# Residue replacements in a nanobody against signal peptidase I

The target was signal peptidase I from Pseudomonas.

Target sequence: MNKHARFMIRALPLTALMVAASLYVTTRYGVGIDPQKNTCLDWRVFIIDKHNTSVERDGIYAFKSTQMEPYFRNGTVIIKYVRGVTGDRVTVNTDQISINGAVRGQGLLLADKLGMPTTRYVRDEIVPLDKFWFMGTSSDSFDSRYWGYVGQSEVIGKAYPIW

Starting nanobody, numbered sequentially along the chain: QVQLQESGGGLVQPGGSLRLSCAASGFTISDYTTGWFRQAPGKEREFVAASSRGGFITNYADSVKGRFTISTDNAKNTVYLQMNSLNSGDTAVYYCAADDHDDGLFLVPSFYDYWGQGTQVTVSS

Backbone model:
């Protein structure tokens, strides 16, 4: 076996390992940026685990937007808290948004900008099967209080804040 | 007091280029979503381009994608719109806008709270 063959044999497993690790990381994880101002920073960077789509209450998840034009392009990746899951009670009134009796948000401040009366968004209902109620943390968040539930098929994965 | 001041509009031949500037005062441009809108005579104000807080995410109307570029200069507290390959359909008053909402990158005028006075861009044959 010549010297070039020995070098190639030694280098090949390391190269294959690096390729396999890169493929694993790029297929499982994504990067998301959420320009919310409701943190100490004006934006957040997230690592999205695309293999973790089991949505849990109070977790942070990324989903692909639908039915949000002309406000956002369809297909926009959105990252928010999940505050309601299948079977939870969602109550929206003009002052508060509650999940199972616990206040999770306040106000319908964007109703005017949407051209709708606040009474349009009032509801008291049970979250349907495989539907989720997404919320931001600020009072002017454009979230499920205006556009309703996100379905399981729209969920990209769990988001982990890194900054 | 938040203020936006556009400049750089004018008359240009088809295929030409212009760079619009929007100088901000009373706030830091990088803390806001900024956008450009335009309004042709007899039409509603329409979305052209927007940039998120910090400039990491940009969005463009399909009619300008690939021809227009939004950018910011934080040292000058100014947002720019570089317009290339202009055609007669680009004739309009161009407005700079800023948005302080949590979710940021809205495509409709009703969500932007701060507006400039507008600058006329005319593309002549």
């Amino acid at each position: 076996m010549n010297k070039h063959a020995r070098f190639m044999i030694r280098a090949l497993p390391l190269t294959a390992l690096m390729v396999a690790a890169s493929l694993y990381v790029t297929t499982r994880y994504g990067v998301g940026i959420d320009p919310q101002k409701n943190t100490c920073l004006d934006w957040r960077v997230f690592i999205i685990d695309k293999h973790n789509t089991s949505v849990e209450r109070d977790g942070i998840y990324a989903f692909k937007s639908t039915q949000m034009e002309p406000y956002f392009r369809n297909g926009t990746v959105i990252i928010k808290y999940v505050r309601g899951v299948t079977g939870d009670r969602v109550t929206v009134n003009t002052d508060q948004i509650s999940i199972n009796g616990a206040v999770r948000g306040q106000g319908l401040l964007l109703a005017d900008k949407l051209g709708m009366p606040t009474t349009r968004y009032v509801r008291d209902e049970i979250v349907p099967l495989d539907k989720f109620w997404f919320m931001g943390t600020s009072s002017d968040s454009f979230d499920s209080r205006y556009w309703g539930y996100v379905g399981q098929s729209e969920v990209i994965g769990k988001a982990y804040p890194i900054w | 007091q938040v203020q936006l001041q556009e400049s750089g509009g004018g008359l240009v031949q088809p295929g030409g280029s212009l760079r619009l500037s929007c100088a901000a005062s009373g706030f830091t441009i990088s803390d806001y979503t900024t956008g450009w809108f335009r309004q042709a005579p007899g039409k509603e104000r329409e979305f052209v381009a927007a940039s998120s807080r910090g400039g990491f995410i940009t969005n463009y109307a399909d009619s300008v994608k690939g021809r227009f570029t939004i950018s910011t200069d934080n040292a000058k507290n100014t947002v720019y719109l570089q317009m290339n390959s202009l055609n007669s359909g680009d004739t309009a008053v161009y407005y700079c806008a800023a948005d302080d909402h949590d979710d940021g990158l809205f495509l409709v005028p009703s969500f932007y709270d701060y507006w400039g006075q507008g600058t006329q861009v005319t593309v002549s044959s």

All structures and binding effects described here were predicted by computation, and none was measured.

## Trial 1: Phe56Tyr/Asp100Tyr

With Phe56Tyr in CDR2 and Asp100Tyr in CDR3, predicted affinity fell sharply. Phe56 had rested against target Ile33 and Trp43, and Asp100 had formed a salt bridge with target Lys37. The variant could not be placed reliably, so the added hydroxyl at 56 and the exchange of charge for bulk at 100 both remained possible causes. The starting nanobody stayed the working design.

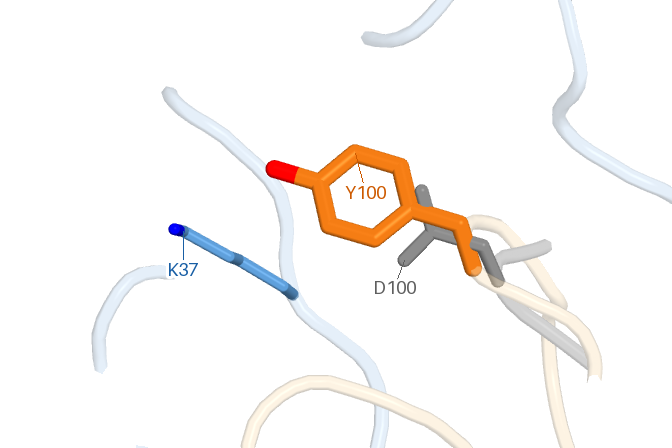
Asp100Tyr beside target Lys37, with the old side chain in gray, the new one in orange and the target in blue. Dashes in these pictures mark polar contacts in a single prediction; a bond that most other predictions lack is treated as absent in the text.

## Trial 2: Asp102Ser

The CDR3 replacement Asp102Ser was predicted to improve binding and entered the working design. The aspartate had hydrogen-bonded to the target's Ser138, Asp140 and Lys37 backbone, but its negative charge lay close to that of Asp140. Serine kept the bond to Ser138 and bonded to Asp140 through both side chain and backbone. Relief of the repulsion probably outweighed the lost contacts, which included the salt bridge from binder Asp100 to target Lys37.

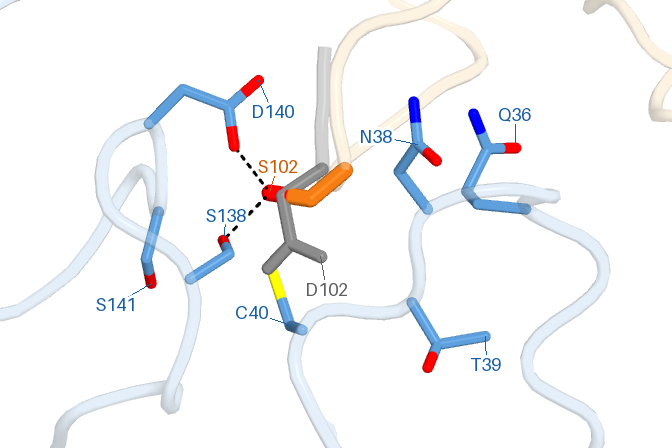
Asp102Ser among target Gln36, Ser138 and Asp140.

## Trial 3: Asp103Ser/Ser110Tyr

The CDR3 pair Asp103Ser/Ser110Tyr was far inferior to the working design by the score and was dropped. Asp103 had made a salt bridge with target Lys80 and a hydrogen bond to the Phe142 backbone, while Ser110 had bonded to the backbone of target Lys113. No dependable complex emerged. Losing the charge pair or crowding the Lys113 helix could each have been responsible.

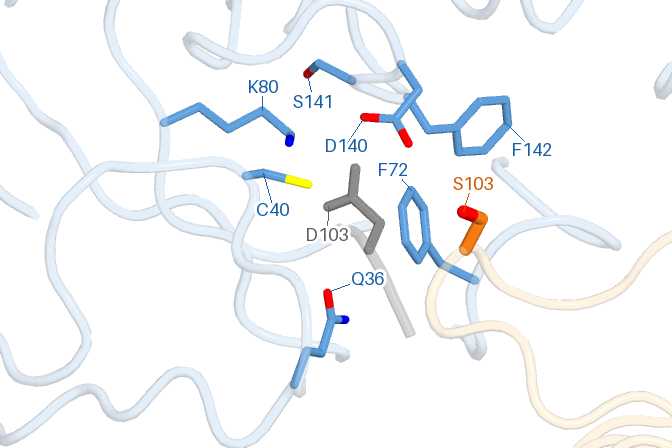
Asp103Ser with target Lys80 and Phe142.

## Trial 4: Phe111Tyr

Predicted binding was much weaker with Phe111Tyr in CDR3, so phenylalanine stayed. Its ring had sat among target Tyr71 and the helical residues Leu110, Lys113 and Leu114. The variant's placement was uncertain, but this largely nonpolar site may have offered neither room nor a bonding partner for a hydroxyl.

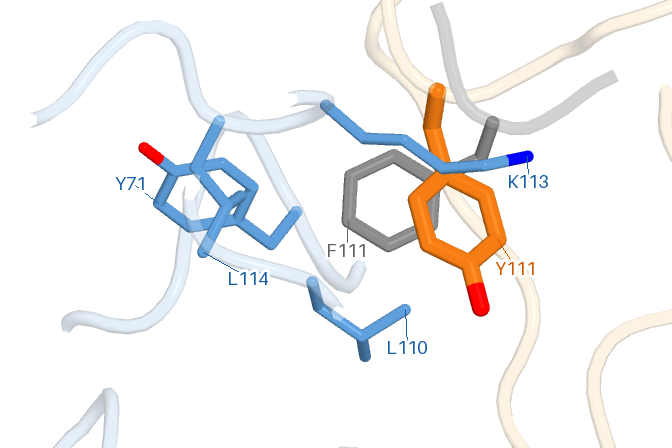
Phe111Tyr among target Tyr71, Leu110, Lys113 and Leu114.

## Trial 5: Ser102Gln

Ser102Gln was predicted to impair binding and was not kept. Glutamine still hydrogen-bonded to target Ser138, added a bond to Ser141 and lay against Gln36 and Cys40, but it gave up serine's bonds to Asp140. The longer side chain's new contacts apparently did not repay that loss.

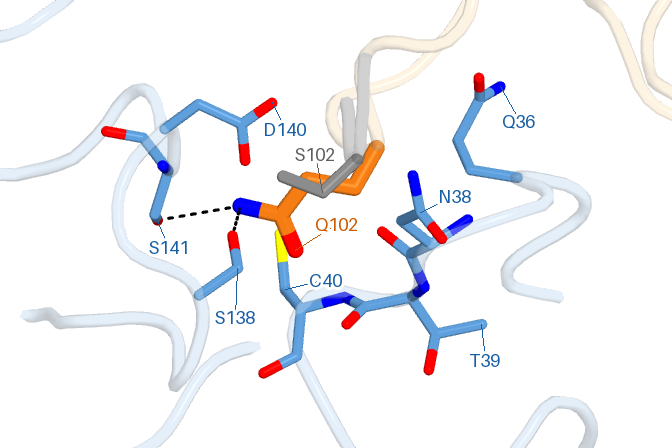
Ser102Gln near target Cys40, Ser138, Asp140 and Ser141.

## Trial 6: Asp31Asn

Asp31Asn in CDR1 left predicted affinity essentially unchanged, and the working design retained aspartate. Asp31 had only grazed target Lys37, and asparagine made no lasting contact. The charge at this peripheral position seemed to matter little.

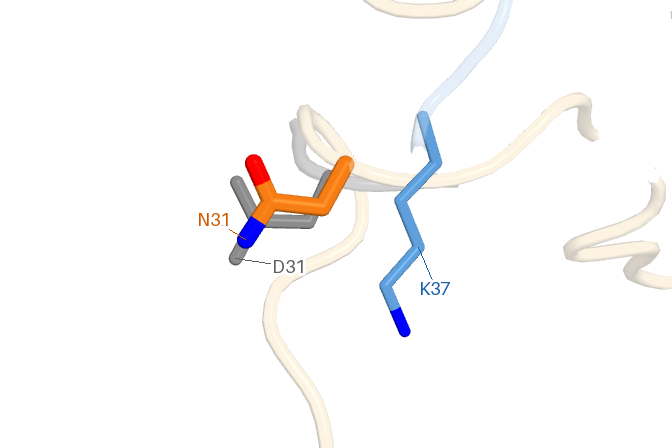
Asp31Asn near target Lys37.

## Trial 7: Val108Leu

Predicted affinity fell steeply with Val108Leu in CDR3, which was discarded. Valine had nestled against the target loop residues Pro70 and Tyr71. Leucine is also nonpolar but reaches farther and branches differently, which suggested a problem of shape, although there was no trustworthy model of the complex to confirm it.

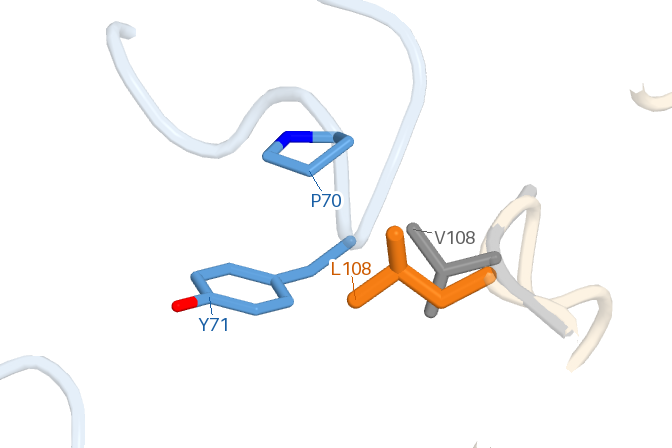
Val108Leu beside target Pro70 and Tyr71.

## Trial 8: Asp31Pro

Asp31Pro was inferior by the score and was set aside. Proline lay against target Lys37, which aspartate had scarcely reached, so the contacts did not explain the decline. Its ring may have constrained the CDR1 backbone unfavorably.

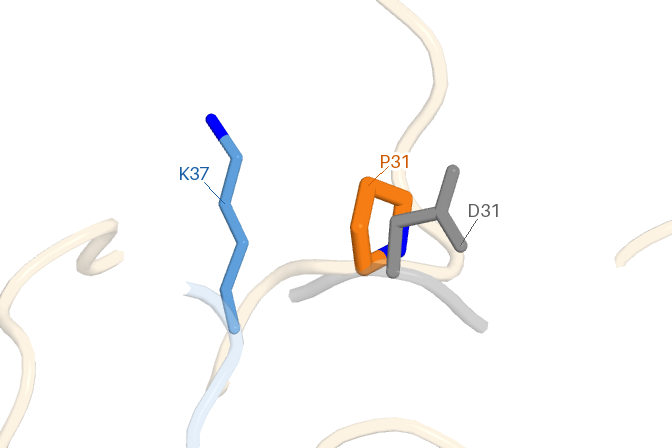
Asp31Pro next to target Lys37.

## Trial 9: Ser102Leu/Ser110Arg

Together, Ser102Leu and Ser110Arg were predicted to impair binding severely, and both serines stayed. Leucine could not reproduce the hydroxyl's bonds to target Ser138 and Asp140. Arginine brought a long, positive side chain to where Ser110 had bonded to the backbone of target Lys113, itself a positive residue. Either might have done the damage, and the variant's binding geometry remained unresolved.

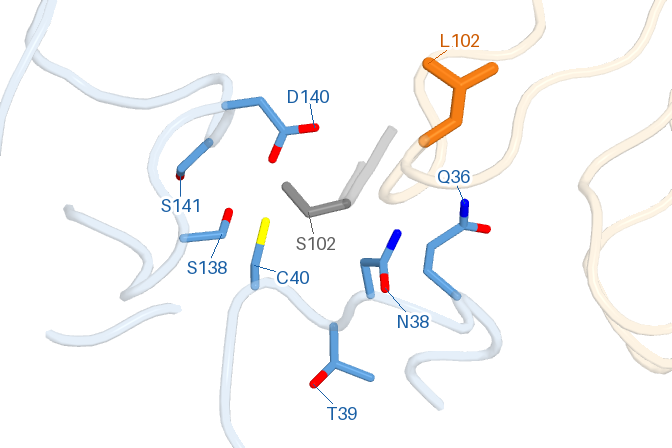
Ser102Leu, laid onto the earlier design's pose, near target Ser138 and Asp140.

## Trial 10: Ser102Tyr

Ser102Tyr made predicted binding far weaker and was rejected. No convincing bound arrangement was found. Tyrosine has a hydroxyl, but carries it at the end of a large ring, probably too far out to replace serine's bonds to target Ser138 and Asp140. Taken with the earlier replacements here, this pointed to a preference for a small, neutral, polar residue.

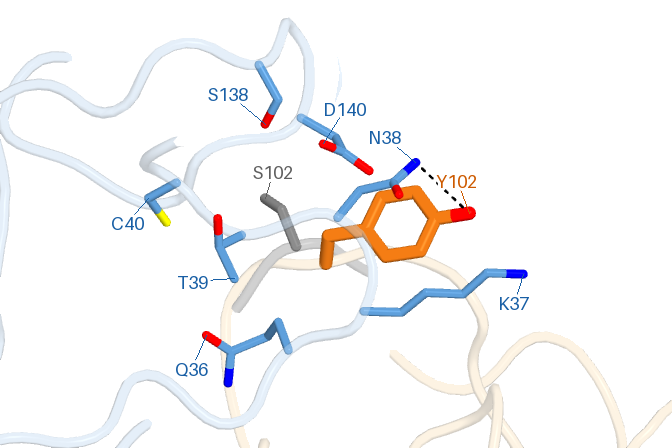
Ser102Tyr among target Gln36, Cys40, Ser138 and Asp140.

## Trial 11: Leu107Pro

By the score, Leu107Pro in CDR3 was greatly inferior, so leucine remained. It had lain along the target loop from Pro70 to Arg73, with a main-chain hydrogen bond to the Tyr71 backbone. Proline lacks both leucine's reach and an amide hydrogen, so it plausibly disrupted the packing and the backbone pairing, though the variant could not be positioned with confidence.

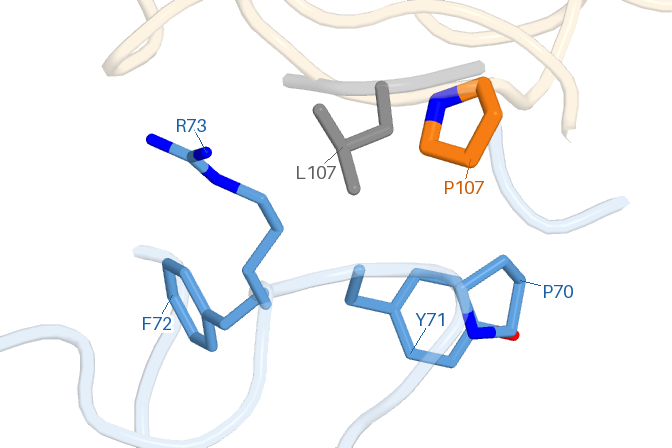
Leu107Pro along target Pro70, Tyr71, Phe72 and Arg73.

## Trial 12: Ile57Tyr

Predicted affinity rose with Ile57Tyr in CDR2, which joined Asp102Ser in the working design. Isoleucine had merely brushed target Ile33 and Pro35. Tyrosine settled against Pro35 and hydrogen-bonded to the backbone of Ile33, a strand residue, while binder Phe56 also gained contact with Pro35. The benefit likely came from combining a ring suited to proline's nonpolar surface with a polar group able to reach the strand.

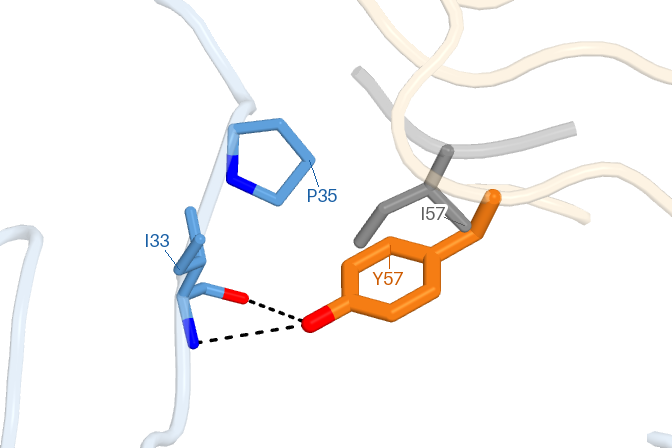
Ile57Tyr with target Ile33 and Pro35.

## Trial 13: Thr33Ile/Gly104Leu

Combining Thr33Ile in CDR1 with Gly104Leu in CDR3 gave much weaker predicted binding, and neither was kept. Isoleucine lost threonine's hydrogen bond to target Gln36. Leucine pressed against target Phe72 and Ile78, whereas glycine had hardly met the target. Binder Asp100 regained its salt bridge with target Lys37 but lost a backbone bond to Asn38, and binder Phe56 and Ser102 lost packing contacts. Removing a flexible glycine may have distorted CDR3, but the trial did not isolate that effect.

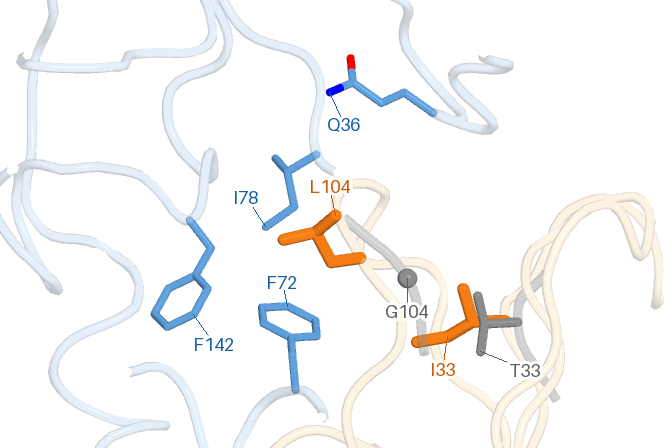
Thr33Ile/Gly104Leu with target Gln36, Phe72, Ile78 and Phe142.

## Trial 14: Thr33Asn/Phe56Ile

Thr33Asn/Phe56Ile was superior by the score, and both replacements passed into the working design. Binder Asn33 lost the bond to target Gln36 and found no stable partner, while Ile56 kept phenylalanine's contact with target Ile33 but not with Pro35. Elsewhere, binder Tyr57 gained packing against target Ile33, and binder Asp100 recovered its salt bridge with target Lys37, although contacts with target Asn38, Cys40 and Pro70 were lost. The gain may have come from this wider adjustment, and neither replacement could be credited alone.

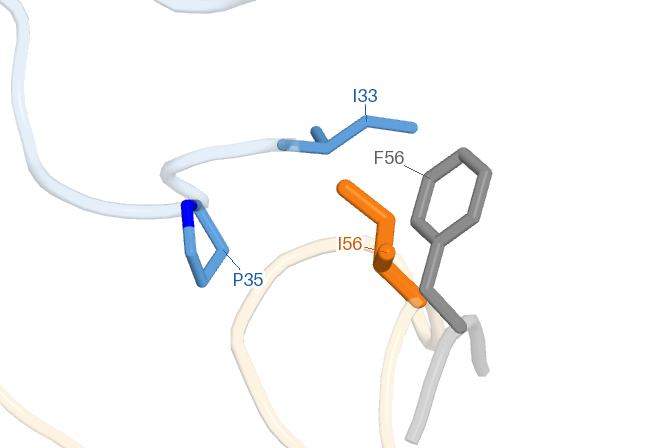
Phe56Ile beside target Ile33 and Pro35.

## Trial 15: Phe111Trp

With Phe111Trp, predicted affinity fell, and the working design was left as it was. Tryptophan still touched target Leu110 and Lys113 but no longer Tyr71 or Leu114. Binder Phe106 picked up contact with target Tyr71, while binder Ser110 stopped leaning on Lys113. The larger ring seemed to fit the site less completely.

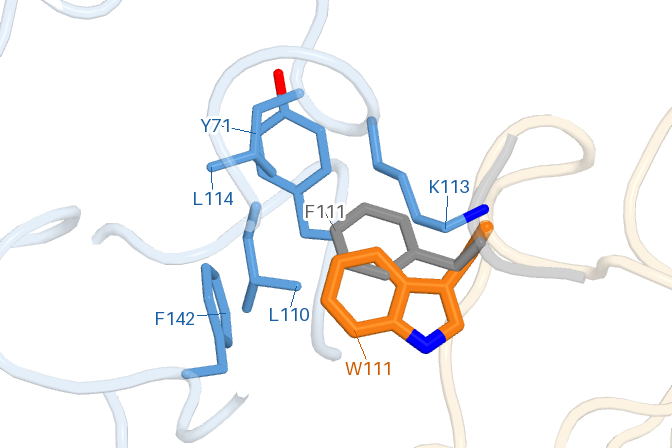
Phe111Trp among target Tyr71, Leu110, Lys113 and Leu114.

## Trial 16: Arg53Glu/Asp103Gln

Arg53Glu in CDR2 with Asp103Gln in CDR3 was predicted to impair binding greatly, and the pair was discarded. Arg53 had lain against target Pro35 and Lys37 and bonded to the Pro35 backbone; glutamate instead met Gln36 and the Lys37 backbone. Gln103 hydrogen-bonded to target Asp140 but lost the Lys80 salt bridge and the bond to the Phe142 backbone. Binder Asp100 also lost its salt bridge, and binder Ile56 and Asn59 lost packing. The missing charge pairs were a plausible cause, though the two replacements could not be separated.

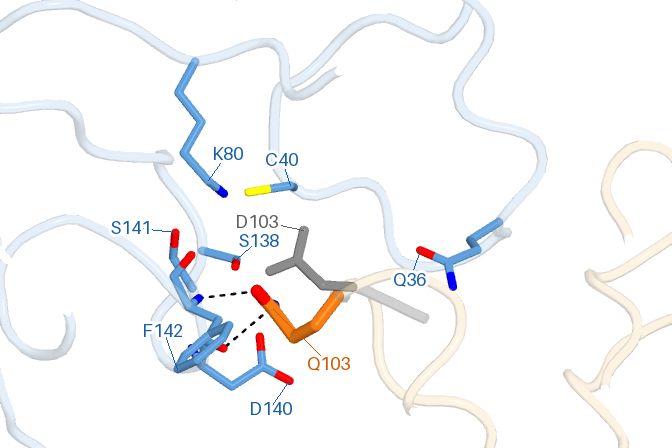
Asp103Gln near target Lys80, Asp140, Ser141 and Phe142.

## Trial 17: Phe111His

Predicted binding was far weaker with Phe111His, which was not adopted. The variant had no reliable position on the target. A smaller, more polar ring presumably could not match phenylalanine's packing among target Tyr71, Leu110, Lys113 and Leu114.

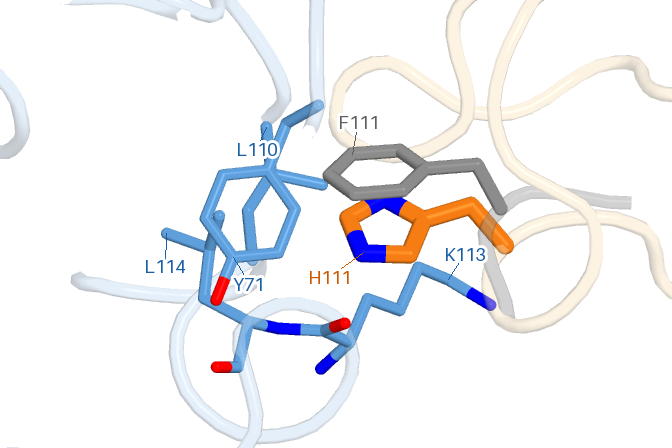
Phe111His, laid onto the earlier design's pose, among target Tyr71, Leu110, Lys113 and Leu114.

## Thr33Asn/Phe56Ile/Ile57Tyr/Asp102Ser

The best design overall was the working design from trial 14, carrying Thr33Asn/Phe56Ile/Ile57Tyr/Asp102Ser. Its predicted binding was much stronger than that of the starting nanobody, and its interface was modelled with confidence.

Final sequence: QVQLQESGGGLVQPGGSLRLSCAASGFTISDYNTGWFRQAPGKEREFVAASSRGGIYTNYADSVKGRFTISTDNAKNTVYLQMNSLNSGDTAVYYCAADDHSDGLFLVPSFYDYWGQGTQVTVSS

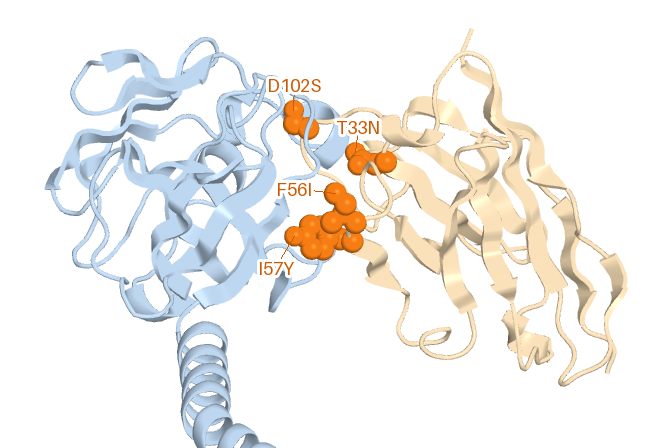
The whole final complex, with the target in pale blue, the binder in pale orange and side chains that differ from the start as orange spheres.

## What the predictions favored

CDR3 carried most of the modelled interface. The predictions favored a small, neutral hydrogen-bonding residue at binder position 102, facing target Ser138 and Asp140. They also favored closely fitted nonpolar side chains: Leu107 and Val108 on the target loop around Tyr71, and Phe111 between that loop and the Leu110 to Leu114 helix. An acid at 103 opposite target Lys80 and a serine at 110 appeared worth keeping, though both were changed only in paired trials.

In CDR2, the predictions favored tyrosine at 57 against target Ile33 and Pro35. Isoleucine at 56 was supported only together with Asn33, and keeping Arg53 only by a paired trial. Binder Asp62 and Asp113 formed salt bridges with target Arg73 and Lys113, respectively, but were never varied.

The predictions argued against negative charge or bulk at 102, proline at 31 or 107, leucine at 108, and a larger or more polar ring at 111.